User: The target is an archaeal protein with an ArsR-type helix-turn-helix domain. Where does this nanobody sit on it?

Target: MEEETNLVKFFGDNPFVRILDSLIDNIGEDYSKKEIQELAGISKASLFSHWAKLEGLNLVKVTRVFGKTKLFTLNTKSQLIKDILKFEARMIEETIPKETISVKA

Starting nanobody: QVQLQESGGGLVQAGGSLRLSCAASGITIGGQPVAWYRQTPGKQRERIAIITRSGRLHYVDSVKGRFTISRDDAKNTMYLQMNSLIPEDTAVYYCNLKYLSGADLQQFWGRGTQVTVSS

Predicted complex (target, then binder):
């Protein structure tokens, strides 16, 4: 199992955060809803229940349309997305590895 | 002036290995996502590997276990180690920098290098 991303660590492991995290990790690519579901590792029902919020907050945008299939990408022109990316950069800076950290009980 | 320049492509027999390099000039790659794409004639360019801003690695299924993306920020260079090559890997390979400058994403591309895998 891969280590949790900084977004999952801070905001929690839930479908909305998983979708956002997947799009950020794959920045610059576009995907169908089905592909986003697969990337995020969530059920179809979870994708459906959270998708309106993603669109309503302008976190995603349509890039291409093939018949009835739309492809979506992270909306890097959204101020919310810009702020999330800056926040993630800060979290990365704050978690820059110290050589060795021993945690003793 | 930003330039990305690939090297290391060429002709190789099936089962062989190649290492692609991509040196960046006019821009610093450290802290930014870097990726490799490939394209065959008549198809759209496909991202096959990425190092994300947080340092995570993602690969498409067709190259997992055979290809390894890496970077050397001190040399401002990214790499793609390609092992166990098969004829289906024949394509033009492009390096890509996803430069996040404050508010916007800018993408920079190399010119491409041909990789040909003979059976």

Model: It covers the target's acidic stretch around Asp25, Ile27 and Glu29, and the helix bearing Lys82 and Glu88. Numbering is sequential along each chain, not an antibody scheme. All structures and binding effects here come from computer models, not measurements.

User: What about tyrosine in place of the nanobody's Leu105, which rests against the target's Ile27 and Thr76 from CDR3?

Model: It is predicted to be harmless, with no gain, so leucine stays. Tyrosine keeps both contacts and adds the target's Gly28. The pose shifts, trading a salt bridge to the target's Lys82 for contacts with Lys86, which may even out.

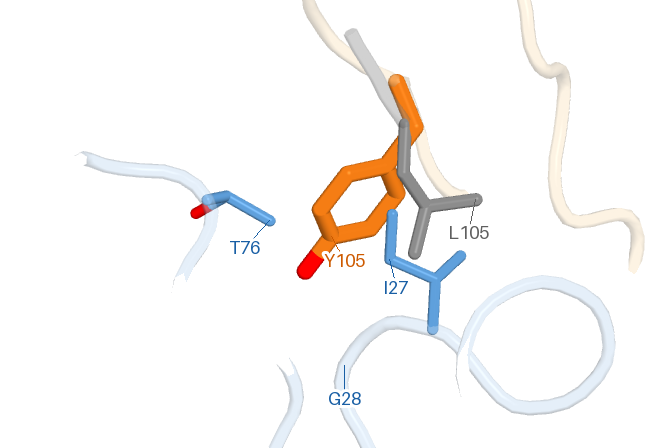
Tyrosine in place of Leu105 (old side chain gray, new orange) beside the target's Ile27, Gly28 and Thr76 (blue). Here and below, any dashes link polar atoms that lie close in one sampled model; the discussion ignores those that don't recur across predictions.

User: In CDR2, histidine in place of Thr52 and leucine in place of Ser54? Thr52 touches the target's Asp25; Ser54 has no steady partner.

Model: The predicted loss is large. No reliable pose emerges, so contacts cannot explain it.

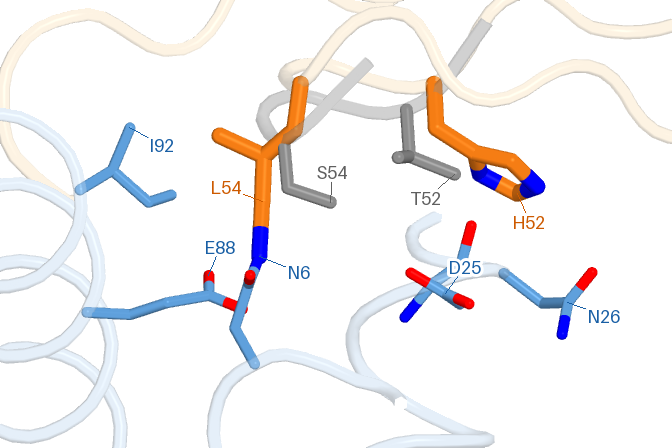
Histidine at 52 and leucine at 54, with the target's Asp25, Asn26 and Ile92.

User: Proline in place of Asp104, the CDR3 residue paired with the target's Lys82?

Model: That is predicted to be harmful. Proline finds no lasting contact, and the pose moves. Losing the charge pair may matter, though the Tyr105 variant tolerates that, so proline's rigid backbone could contribute.

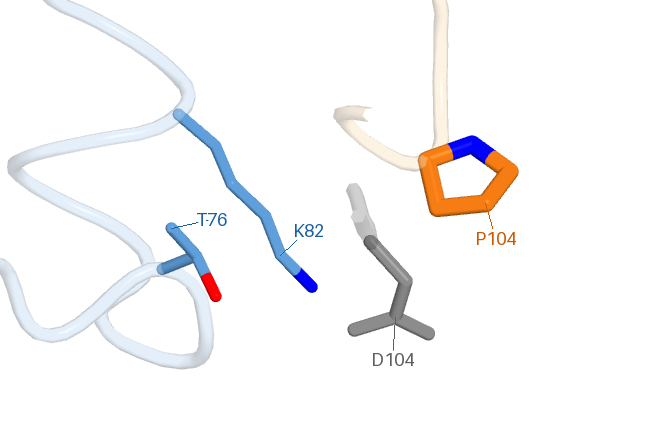
Proline in place of Asp104, with the target's Thr76 and Lys82.

User: Tryptophan in place of the unpartnered Ser54, with serine in place of Ala103, which grazes the target's Lys82?

Model: This variant is predicted to bind more tightly and becomes the best design so far. Tryptophan lies against the target's Asn6, Met91, Ile92 and Ile96, and Ser103 meets Lys82 and Lys86. Covering that largely hydrophobic patch plausibly helps, but neither change is isolated.

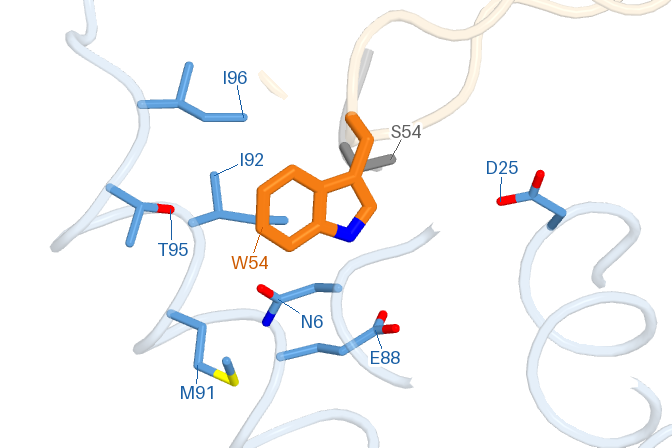
Tryptophan in place of Ser54, with the target's Asn6, Met91, Ile92 and Ile96.

User: Alanine in place of Arg56 and methionine in place of Leu105? Arg56 now salt-bridges the target's Asp25 and hydrogen-bonds to Glu3's backbone; Leu105 touches Ile27.

Model: Binding is predicted to weaken. Methionine keeps the Ile27 contact, but alanine only brushes Asp25. Removing a positive charge from this acidic surface is the likelier cause.

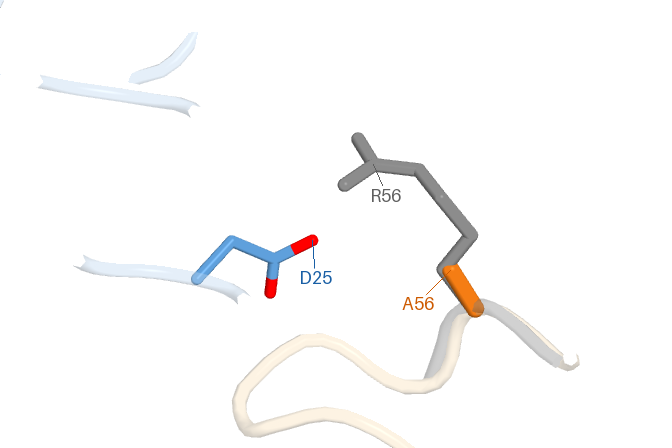
Alanine in place of Arg56, with the target's Asp25.

User: Histidine in place of Thr52, beside the target's Asp25, and aspartate in place of Trp54, on the hydrophobic patch?

Model: The pair is predicted to be very harmful. Histidine bonds to Asp25's backbone, but aspartate retains only Ile92 from the patch. It also brings negative charge near the target's acids, which may add to the cost.

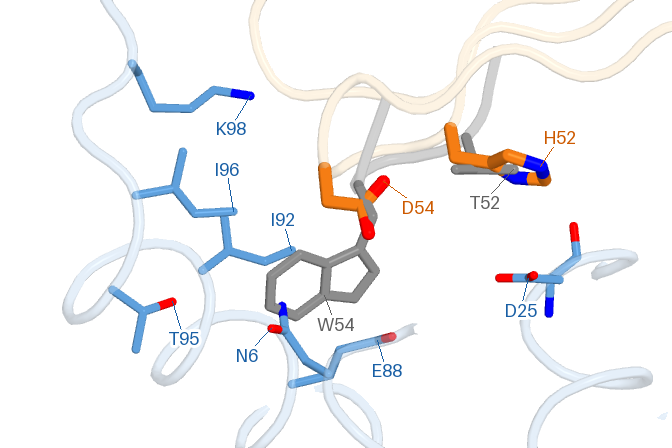
Histidine at 52 and aspartate at 54, with the target's Asp25, Glu88 and Ile92.

User: Leucine in place of Ile51, which has no steady target contact, and tryptophan in place of Arg56, the partner of the target's Glu3 and Asp25?

Model: It is predicted to bind much more weakly. The pose is too uncertain to read, though the arginine's charge is again gone.

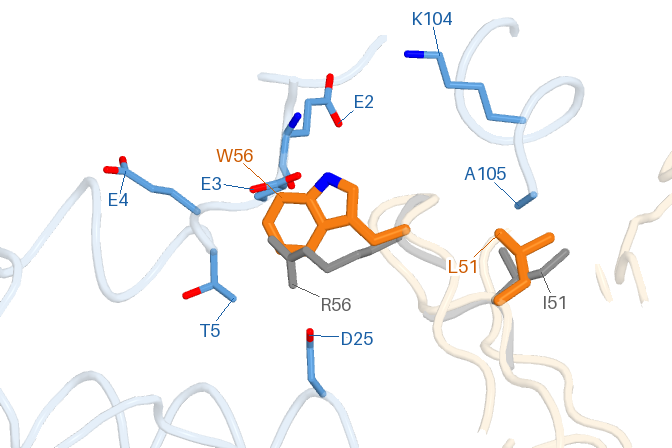
Leucine at 51 and tryptophan at 56, overlaid on the earlier pose with the target's Glu3, Thr5 and Asp25.

User: Arginine in place of Thr52, next to the target's Asp25, and methionine in place of Trp54, over Met91 and Ile92?

Model: A large loss is predicted. Arginine salt-bridges Asp25 and hydrogen-bonds to the target's Asn26, but methionine only skims its surroundings. The new bonds apparently cannot offset the lost packing or the extra bulk at 52.

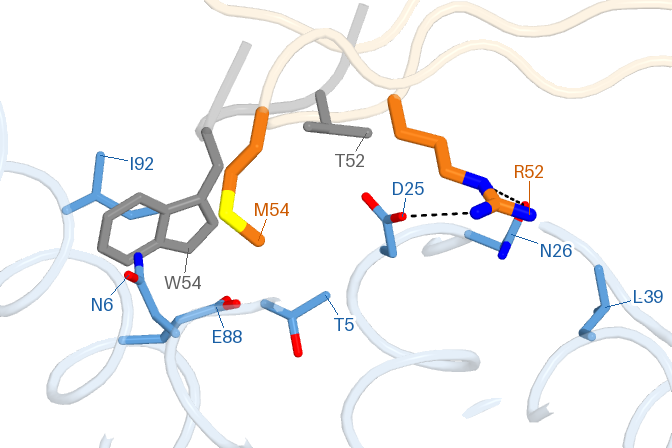
Arginine at 52 and methionine at 54, with the target's Asp25, Asn26 and Ile92.

User: Tyrosine in place of Arg53 and methionine in place of Leu100? Arg53, in CDR2, pairs with the target's Glu88 and touches Ile92; Leu100, in CDR3, hardly reaches Ile27.

Model: Together they are predicted to be harmful. Methionine contacts Ile27 and Leu85, and residue 53 bonds to Asp25 through its backbone. Tyrosine cannot replace the Glu88 salt bridge, a likely cost.

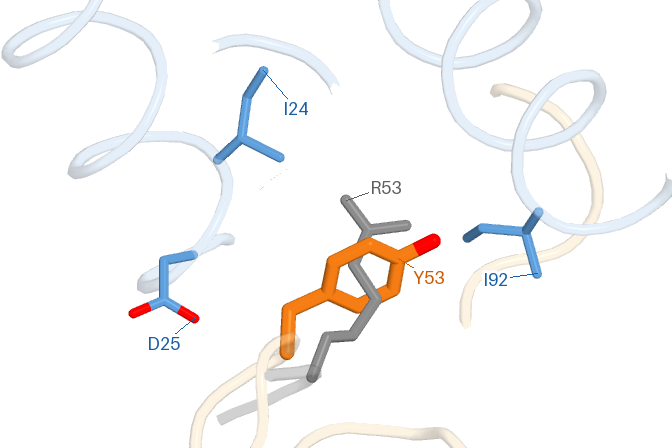
Tyrosine in place of Arg53, with the target's Ile24, Asp25 and Ile92.

User: Aspartate in place of Thr52, against the target's Asp25, and phenylalanine in place of Leu100, just reaching Ile27?

Model: Predicted binding is far weaker, and no dependable pose forms. Repulsion between the two aspartates is possible, but only a guess.

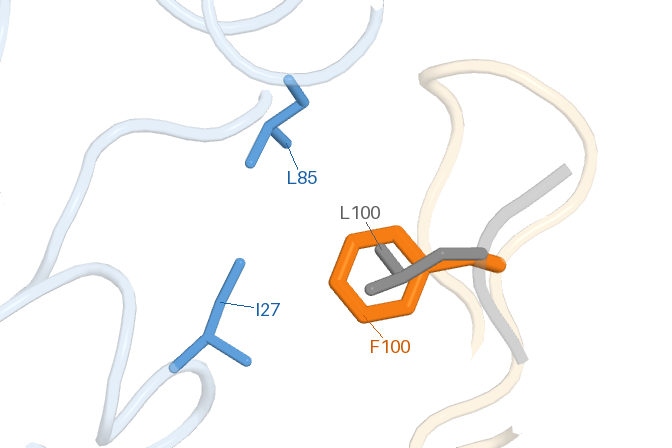
Phenylalanine in place of Leu100, with the target's Ile27 and Leu85.

User: Serine in place of both Thr52, which touches the target's Asp25, and Trp54, which covers the hydrophobic patch?

Model: This is a predicted gain, and the new best design so far. Both serines hydrogen-bond to Asp25, and in the shifted pose the nanobody's framework Arg47 pairs with the target's Glu29. Small hydroxyl side chains seem to let CDR2 settle around Asp25, making the patch dispensable.

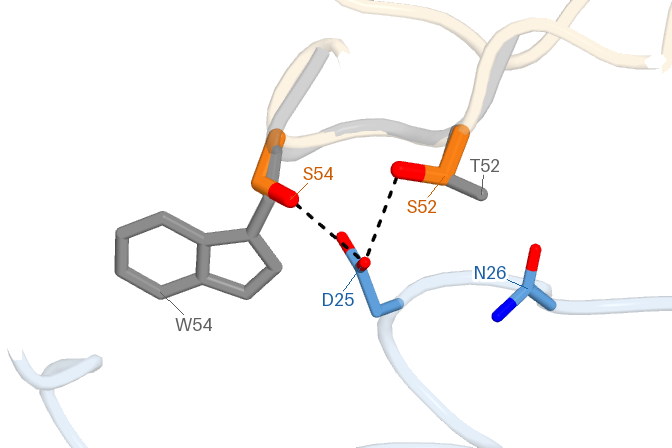
Serines in place of Thr52 and Trp54, with the target's Asp25 and Asn26.

User: Phenylalanine in place of Arg53 and threonine in place of Leu105? Arg53 now engages the target's Ile24, Asp25 and Glu88; Leu105 touches Ile27.

Model: They are predicted to be strongly harmful. Phenylalanine nestles among the target's Ile24, Leu85, Glu88 and Ala89, while threonine leaves Ile27 to bond with Thr76. Arg53's polar bonds vanish, as does Arg47's pairing with Glu29, and the new contacts seem poor compensation.

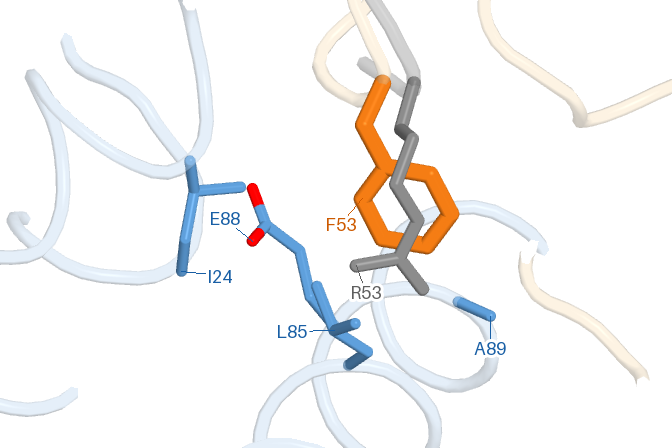
Phenylalanine in place of Arg53, with the target's Ile24, Leu85, Glu88 and Ala89.

User: Threonine in place of Ser52, bonded to the target's Asp25, and isoleucine in place of Leu100, now against Leu85?

Model: The predicted loss is large. Threonine touches Asp25 without the hydrogen bond, and isoleucine only grazes Ile24 and Leu85. Both branch close to the backbone, which may spoil the fit.

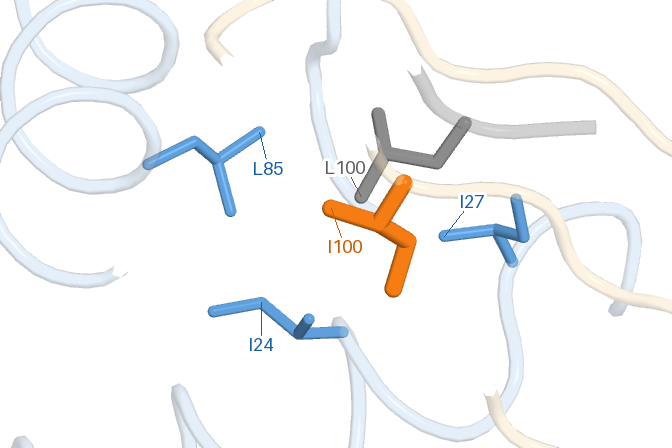
Isoleucine in place of Leu100, with the target's Ile24, Ile27 and Leu85.

User: Alanine in place of Ser103, which meets the target's Lys82, Leu85 and Lys86, and serine in place of Gln106, which has no steady partner?

Model: The predicted effect is neutral, and neither change is kept. Alanine still touches both lysines and residue 106 stays unengaged, so the hydroxyl at 103 seems optional.

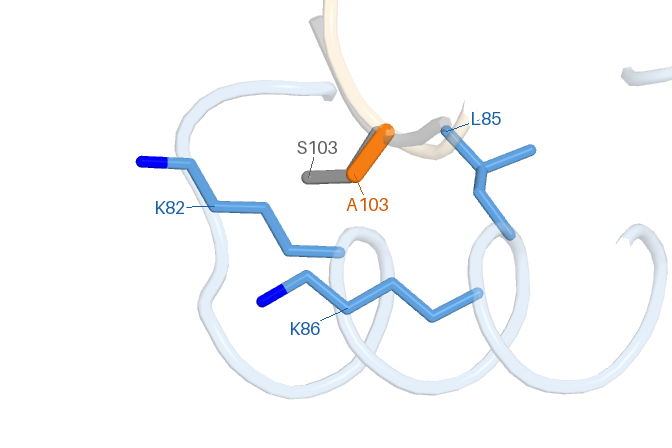
Alanine in place of Ser103, with the target's Lys82, Leu85 and Lys86.

User: Leucine in place of Pro33, the CDR1 residue against the target's Ile27?

Model: It is predicted to be helpful and joins the best design so far. Leucine contacts the target's Asn26 and Glu29 instead, so its longer side chain probably fits more snugly along that loop.

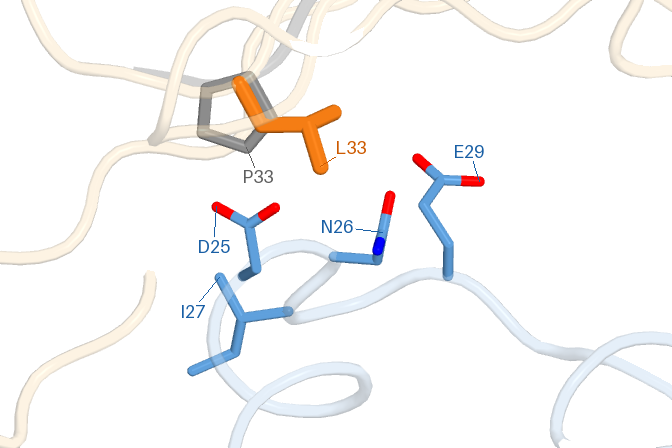
Leucine in place of Pro33, with the target's Asn26, Ile27 and Glu29.

User: Asparagine in place of Ser52 and alanine in place of Ser54, both hydrogen-bonded to the target's Asp25?

Model: This variant is predicted to bind far more weakly. Asparagine keeps a bond to Asp25, but alanine loses that partner and only brushes the target's Glu3 and Thr5. The missing hydroxyl, the larger residue at 52, or both may be responsible.

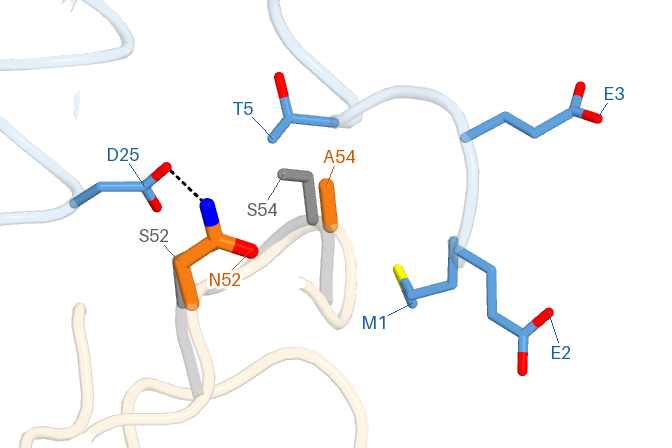
Asparagine at 52 and alanine at 54, with the target's Glu3, Thr5 and Asp25.

User: Which design is best overall, and what does this target want?

Model: The best has leucine in place of Pro33, serine in place of Thr52 and serine in place of Ala103, with Ser54 restored. It is predicted to bind much more tightly than the start.

Final nanobody: QVQLQESGGGLVQAGGSLRLSCAASGITIGGQLVAWYRQTPGKQRERIAIISRSGRLHYVDSVKGRFTISRDDAKNTMYLQMNSLIPEDTAVYYCNLKYLSGSDLQQFWGRGTQVTVSS

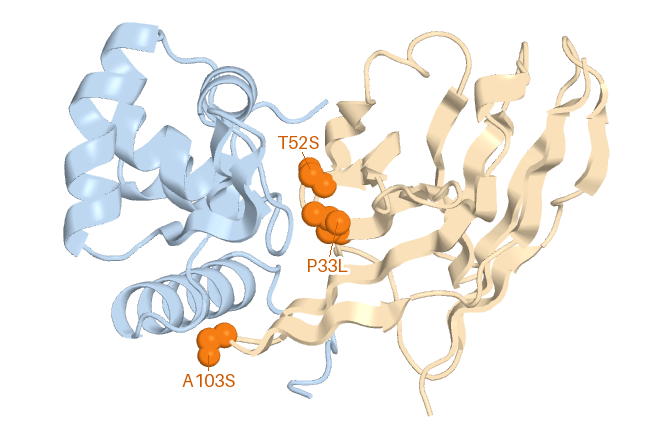
The final complex, target pale blue and nanobody pale orange, with side chains that differ from the start as orange spheres.

The predictions favor small hydroxyl side chains at nanobody positions 52 and 54, bonding to the target's Asp25. They favor positive charges facing its acids: Arg53 to Glu88, Arg47 to Glu29 and Asp30, and Lys98 to Glu29. Leucine suits 33, along the target's Asn26 and Glu29, and 100, against Ile27 and Leu85. Position 105 accepts leucine or tyrosine beside Ile27, and 103 accepts serine or alanine.

They disfavor proline at 104, larger or charged residues at 52, aromatics at 53, and replacing Arg56 or Leu100, although all but the proline are judged from paired changes.